# Interface mutations in a minibinder against a Microvirga DUF3574 protein

The starting design is an 80-residue minibinder that lays its first strand alongside a strand of its target, a DUF3574 domain-containing protein from Microvirga.

Target sequence: MVRDTLYFGRNRPNGGAVREAEWRRFLNEIITPRFPDGLTVVKATGQWRNASGQIEREASQVVTMLHSGDPTARGKISEIIAEYRQRFDQEAVLRERATTCARF

Starting design: MNVEEVEANEENARRVWERVKERYPGIPDEDFKDMLKSAREFARKEDSFILLRRIQVGDVAIYFIFVKRDGKVTFRVVEQ

The two are predicted to dock like this:
């Protein structure tokens, strides 16, 4: 099994944020159809120092999916990332990938 | 470089920071001190949380991911 965890920052580059309704549409229309057998969604906070030395804060959504790790499943992860980046002008989506030693 | 999840105590935090500085020697100690301060503030206020802290070094982003769950605060480090 492969566990992919995706971190979706909700700050927009030009100001403002990904609204809750926009996030819910993305979750329901893009993420869930690709992984309908289950996923978890939790909230996170991002923080980083900006160019002026001040700490900026960003709401984030953390989505975890378990899958077989085959090329089709990996391709679905890449599609989700690309769609989020395109829709919301995001530079990157943090992905953590871990494998389990589970026997099948 | 990935650092697997460890308890967010002073010893582990210092040890992990030394590994990060060994690989990226130009990162100010203040960035690390600021992120620990933030994690402690979240831990004081919240029963559970996920806090992402990012340090950008050229083309590499170093993420510190702090998690509080079941009264325990842990963190891990991920490069992307």
């Amino acid at each position: 099994m492969v566990r992919d965890t995706l971190y979706f920052g909700r700050n927009r580059p030009n100001g403002g944020a990904v609204r809750e309704a926009e996030w819910r549409r993305f979750l329901n229309e893009i993420i869930t159809p690709r992984f309908p057998d289950g996923l978890t969604v939790v909230k996170a906070t991002g923080q980083w120092r900006n160019a002026s030395g001040q700490i900026e804060r960003e709401a984030s959504q953390v989505v975890t999916m378990l899958h077989s790790g085959d090329p089709t499943a990996r391709g679905k992860i890449s599609e989700i990332i690309a769609e989020y980046r395109q829709r919301f002008d995001q530079e990157a989506v943090l992905r953590e990938r871990a494998t389990t030693c589970a026997r099948f | 470089m990935n650092v697997e999840e460890v308890e967010a105590n002073e010893e582990n935090a210092r040890r992990v920071w030394e590994r990060v500085k060994e690989r990226y020697p130009g990162i100010p100690d203040e960035d690390f001190k600021d992120m620990l301060k933030s994690a402690r503030e979240f831990a004081r206020k919240e029963d559970s949380f996920i806090l992402l802290r990012r340090i950008q070094v050229g083309d590499v982003a170093i993420y510190f991911i702090f998690v509080k769950r079941d009264g325990k605060v842990t963190f891990r480090v991920v490069e992307q």

All structures and outcomes here come from computational prediction, not from measurement.

Binder I50 and L52 pair with target T45 and Q47 through backbone hydrogen bonds. From the binder's second helix, D31 and D34 form salt bridges with target R49, S38 hydrogen-bonds to target Q47, and F42 rests on target T45. The binder's second and third strands meet target Y7 and the stretch from V93 to E96.

Each variant mutates the binder and is compared with the running best, initially the starting design.

## The paired strand and the neighboring sheet

L51→T, when placed in the starting design, unfavorably shifts predicted binding. Binder L51 lies against target T45 and Q47, whereas the variant has no reliable bound arrangement. Threonine is shorter and more polar, so it may cover this surface less well.

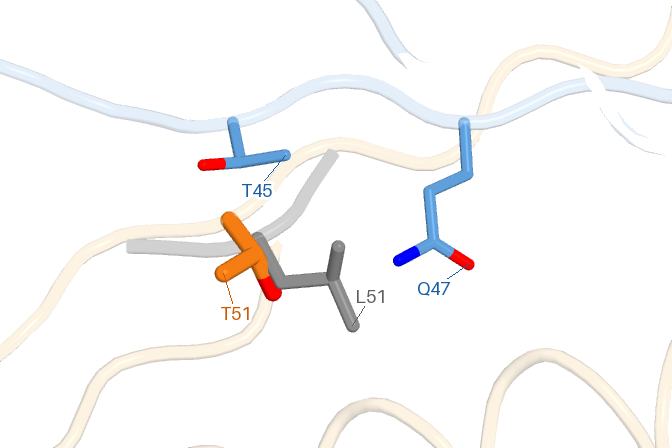
L51→T beside target T45 and Q47, with the old side chain in gray, the new one in orange and target residues in blue. The close-ups each come from a single predicted structure, whose polar contacts are dashed; some don't hold up in repeat predictions, and the text doesn't count them.

R54→E + R76→K is roughly binding-neutral in the prediction and is not kept. On the third strand, K76 preserves the salt bridge to target E96 but loses arginine's hydrogen bond to target Y7. On the first, E54 makes a backbone hydrogen bond with target Q47, which R54 only grazes. Binder R53 meanwhile loses its bond to that backbone and approaches the like-charged target R49. These changes may offset one another.

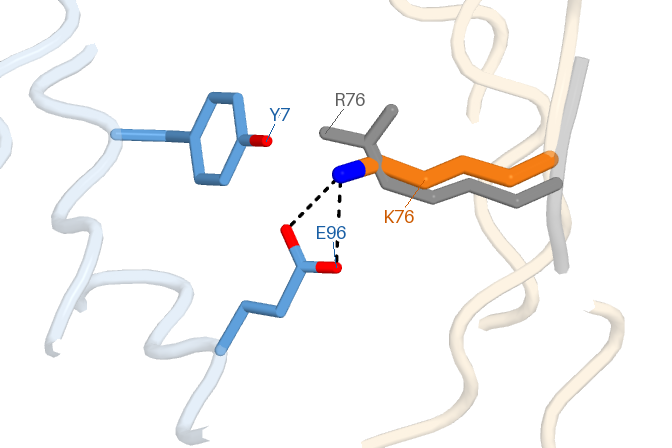
R76→K with target Y7 and E96.

The binder bearing I65→H + V78→Y is predicted to underperform the running best by a wide margin. Binder I65 and V78 both contact target E96, with I65 also reaching target Y7, but the variant cannot be placed with confidence. Two polar rings may fit poorly where aliphatic side chains sat, although their effects cannot be separated.

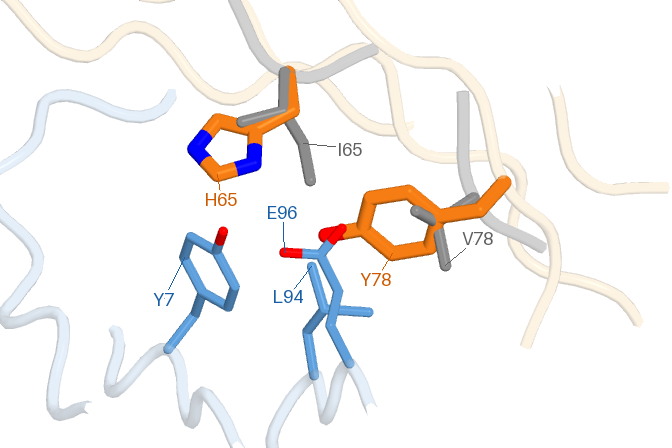
I65→H + V78→Y, laid onto the earlier design's pose, with target Y7, L94 and E96.

Introducing I50→F + L52→F shifts modelled binding unfavorably. The original residues supply the strand pairing, with I50 against target A44 and L52 against target Y7. The variant finds no dependable pose, perhaps because one or both rings crowd the paired backbones.

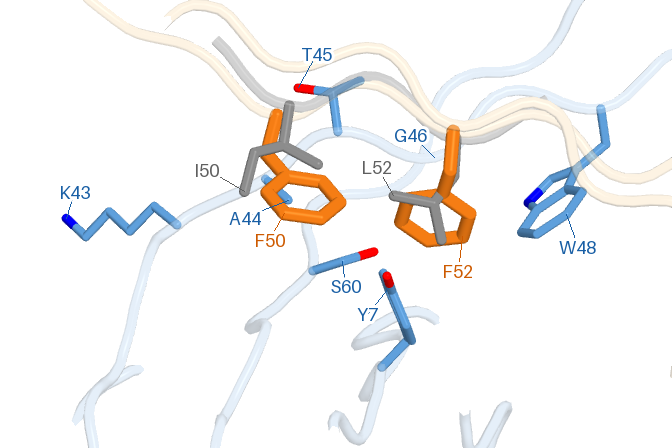
I50→F + L52→F with target Y7, A44, T45 and nearby residues.

R54→M + Y63→R is a large loss for predicted binding. Binder R54 only brushes target Q47 and W48, while Y63, on the second strand, packs against target L94. Placing a charge beside that leucine is a plausible cost, but the variant's pose is uncertain and neither mutation is tested alone.

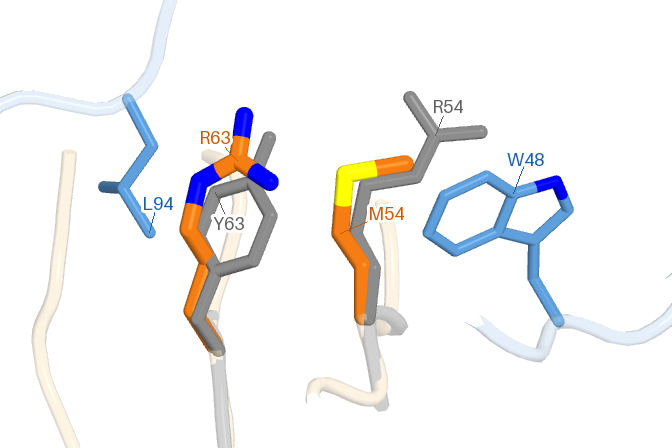
R54→M + Y63→R, superimposed on the earlier design's pose, with target W48 and L94.

The binder bearing V78→K is expected to perform much like the running best, so valine stays. Lysine retains the third strand's packing against target E96 and adds a salt bridge to it. The cost of desolvating and ordering a flexible charged side chain may cancel that attraction.

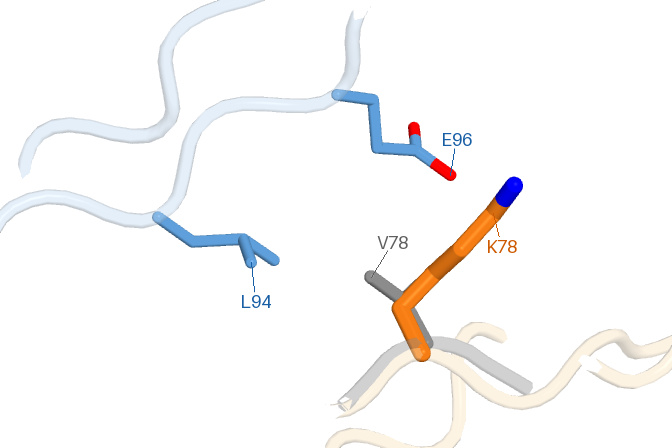
V78→K with target L94 and E96.

Y63→L + I65→M shifts computed binding sharply for the worse. These second-strand positions originally cover target L94, Y7 and E96, and the variant has no well-defined placement. Both replacements are hydrophobic, which suggests that shape matters at one or both sites.

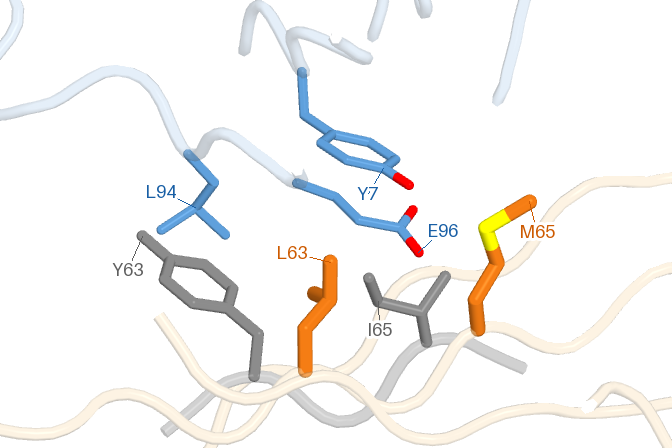
Y63→L + I65→M with target Y7, L94 and E96.

L52→V + K72→R is a large gain for predicted binding, and this variant becomes the running best. V52 keeps leucine's contact with target Y7 and its backbone bonds to target T45 and Q47. Binder R54 gains a backbone hydrogen bond with Q47, while binder R53 loses its bond to that backbone and nears target R49. Position 72, on the third strand, has no persistent target contact before or after. Valine's preference for β-strands may steady the pairing, but the gain cannot be assigned to either mutation alone.

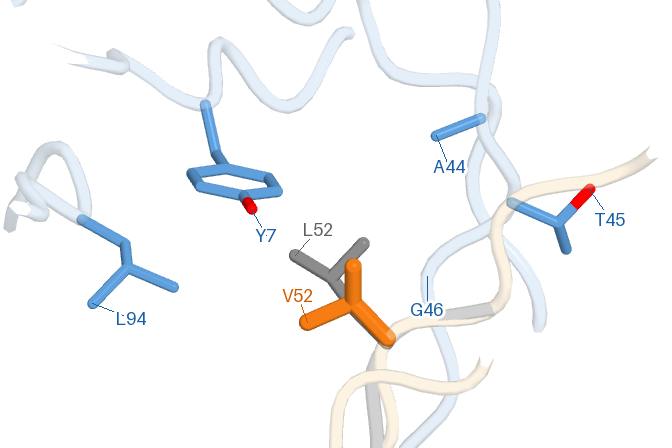
L52→V with target Y7, A44, T45, G46 and L94.

## The surfaces around target Q47 and Y7

The binder bearing R53→Y is predicted to far outperform the running best, and replaces it. Tyrosine packs against target Q47 as arginine does, without holding a positive charge near target R49. Binder S38 gains a hydrogen bond to target R57, and binder F42 now packs against that arginine. Contacts from binder I50 to target V42 and from binder L51 to target Q47 lapse. Relief of repulsion and better engagement of the helix may both contribute.

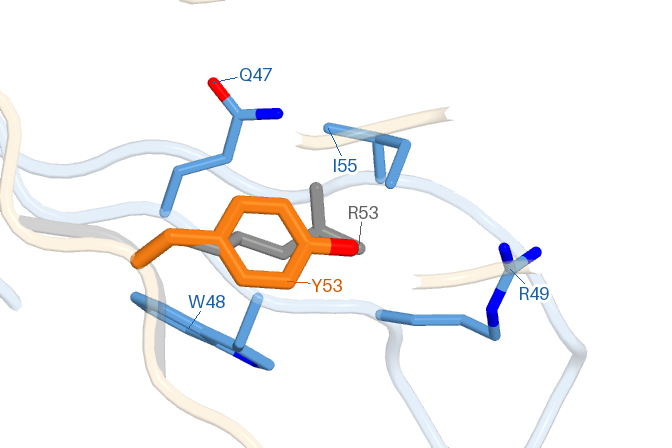
R53→Y with target Q47, W48, R49 and I55.

I65→W, placed in the running best, gives a strongly unfavorable shift in modelled binding. Isoleucine here contacts target E96, whereas tryptophan spreads over target T5, Y7, V62 and L94. Binder I50 and R76 also gain packing, but R76 loses its hydrogen bond to target Y7. The bulky ring may disturb a polar arrangement worth more than the added contact.

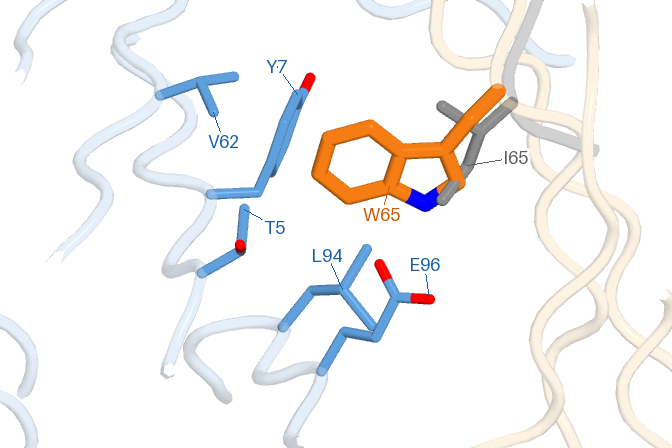
I65→W with target T5, Y7, V62, L94 and E96.

L51→M is a loss for predicted binding. Leucine sits against target T45, while methionine makes only glancing contact with target T45 and Q47. Together with the threonine variant, this suggests that the site suits leucine's branched, nonpolar shape.

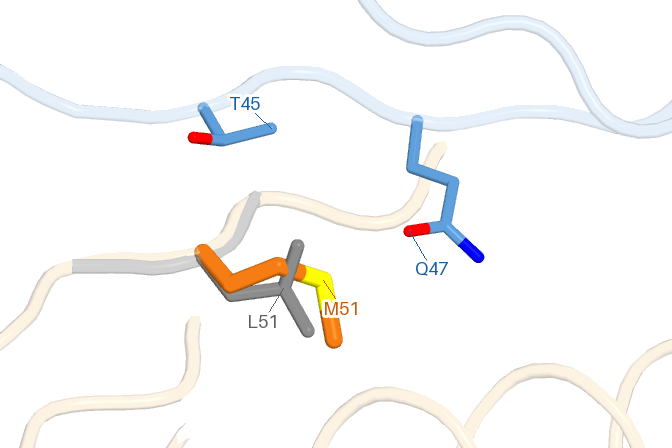
L51→M with target T45 and Q47.

The binder bearing V52→I + Y53→R falls far below the running best in computed binding. I52 preserves valine's contacts, but R53 again lies near target R49. Despite added packing from the binder's strands, its helix loses contacts from D34 to target I55 and from S38 and F42 to target R57. Undoing R53→Y probably accounts for much of the loss, and isoleucine's own effect is unresolved.

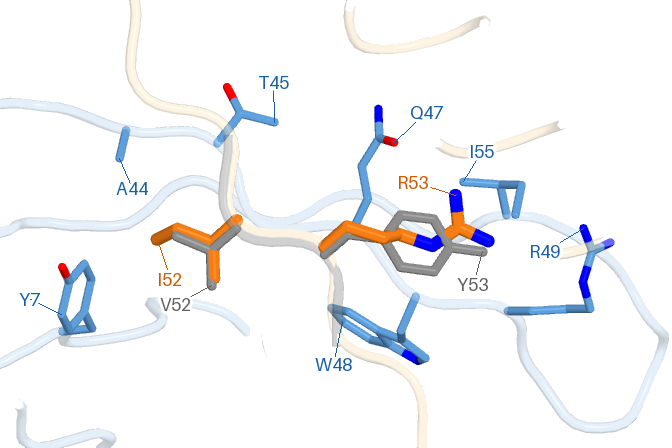
V52→I + Y53→R with target Y7, T45, Q47, R49, I55 and nearby residues.

Y53→F shifts predicted binding steeply downward. Both rings pack against target Q47, and the contacts do not explain the difference. Since phenylalanine is also uncharged, removing arginine's charge appears insufficient, and tyrosine's hydroxyl seems to matter.

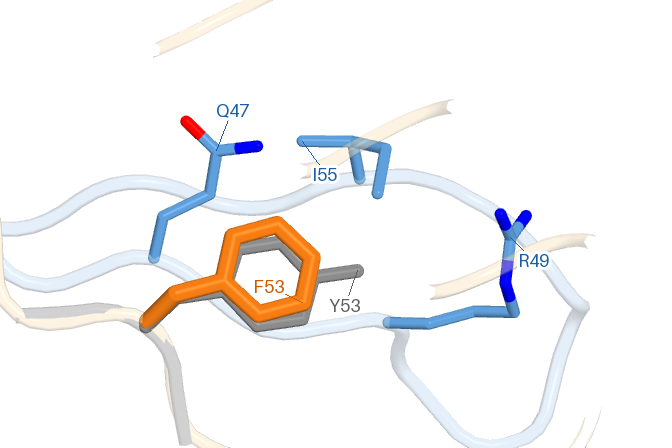
Y53→F with target Q47, R49 and I55.

## The patch at target L94 and E96

Y63→D is a large loss for modelled binding. Tyrosine packs against target L94, which aspartate scarcely reaches. Binder Q80 also loses its hydrogen bond to the backbone of target V93, and binder R54 its packing with target W48. A short, charged side chain is probably a poor partner for this nonpolar spot.

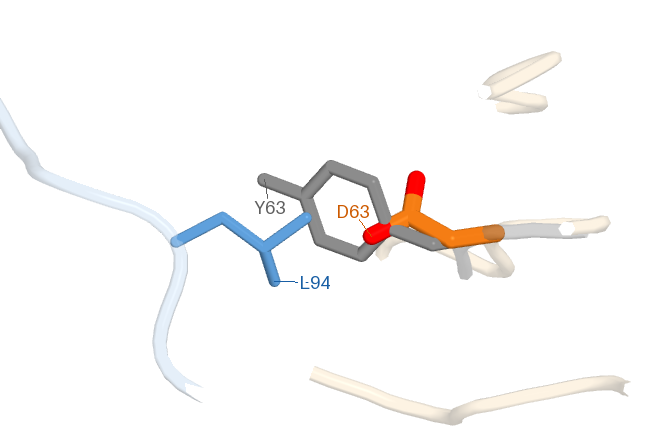
Y63→D with target L94.

The binder bearing R76→L is expected to underperform the running best. Arginine hydrogen-bonds to target Y7 and forms a salt bridge with target E96, and leucine's side chain can do neither. Binder I65 gains contact with Y7, while binder V78 loses contact with E96. Since the earlier variant containing K76 holds its ground, positive charge may be the main requirement here.

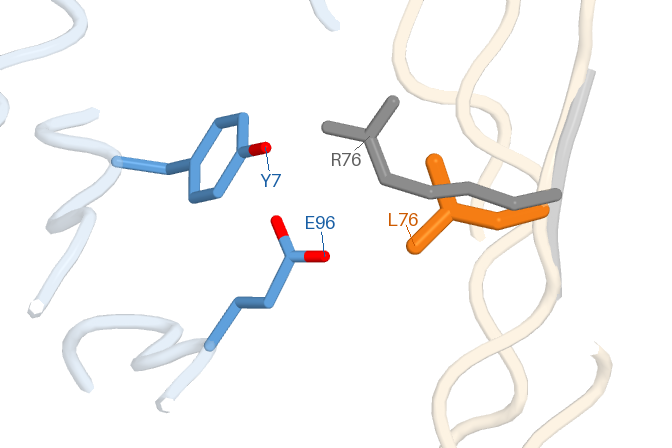
R76→L with target Y7 and E96.

V78→S, when placed in the running best, weakens predicted binding. Valine rests on target E96, whereas serine only skims target L94 and E96, and the bond from binder Q80 to the backbone of target V93 disappears. Valine and the tolerated lysine both offer more hydrocarbon surface, which may help seat the third strand.

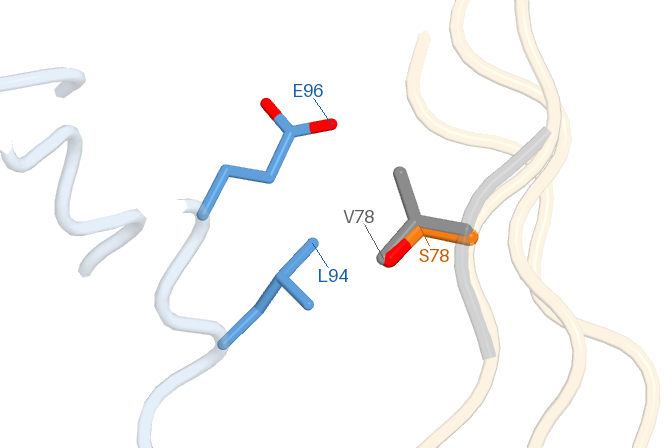
V78→S with target L94 and E96.

## The whole interface

The best design overall carries L52→V + R53→Y + K72→R. Its predicted binding is far better than that of the starting design, and its interface is modelled with confidence.

Final design: MNVEEVEANEENARRVWERVKERYPGIPDEDFKDMLKSAREFARKEDSFILVYRIQVGDVAIYFIFVKRDGRVTFRVVEQ

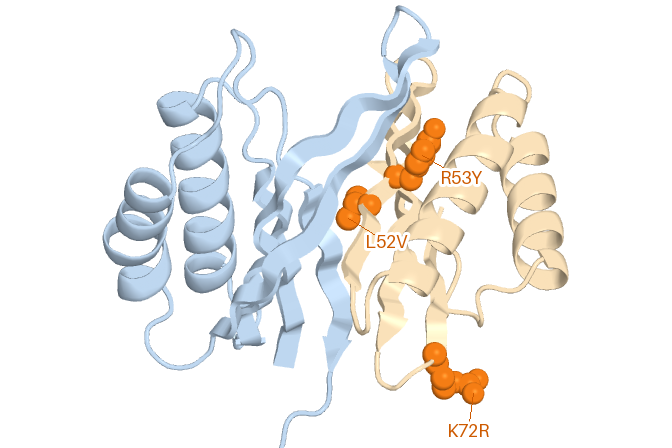
The final complex, with the target in pale blue, the binder in pale orange and side chains that differ from the start as orange spheres.

The predictions favor a binder strand whose backbone pairs with target T45 and Q47 through positions 50, 52 and 54. Its preferred side chains are branched and aliphatic at I50, L51 and V52, the last supported only together with R72, followed by tyrosine specifically at 53. In the best model, helix residues D31, D34 and E41 offer acidic partners to target R49 and R57, assisted by binder S38 and F42, although no variant tests these positions.

Across the rest of the sheet, the predictions favor binder Y63 against target L94, I65 and a side chain with some aliphatic surface at 78 against target E96, and a positive charge at 76. Binder Q80 adds hydrogen bonds to the target backbone. They disfavor threonine or methionine at 51, phenylalanines at 50 and 52 together, arginine or phenylalanine at 53, aspartate at 63, tryptophan at 65, leucine at 76 and serine at 78. Extra packing or an extra salt bridge does not by itself ensure better predicted binding to this target.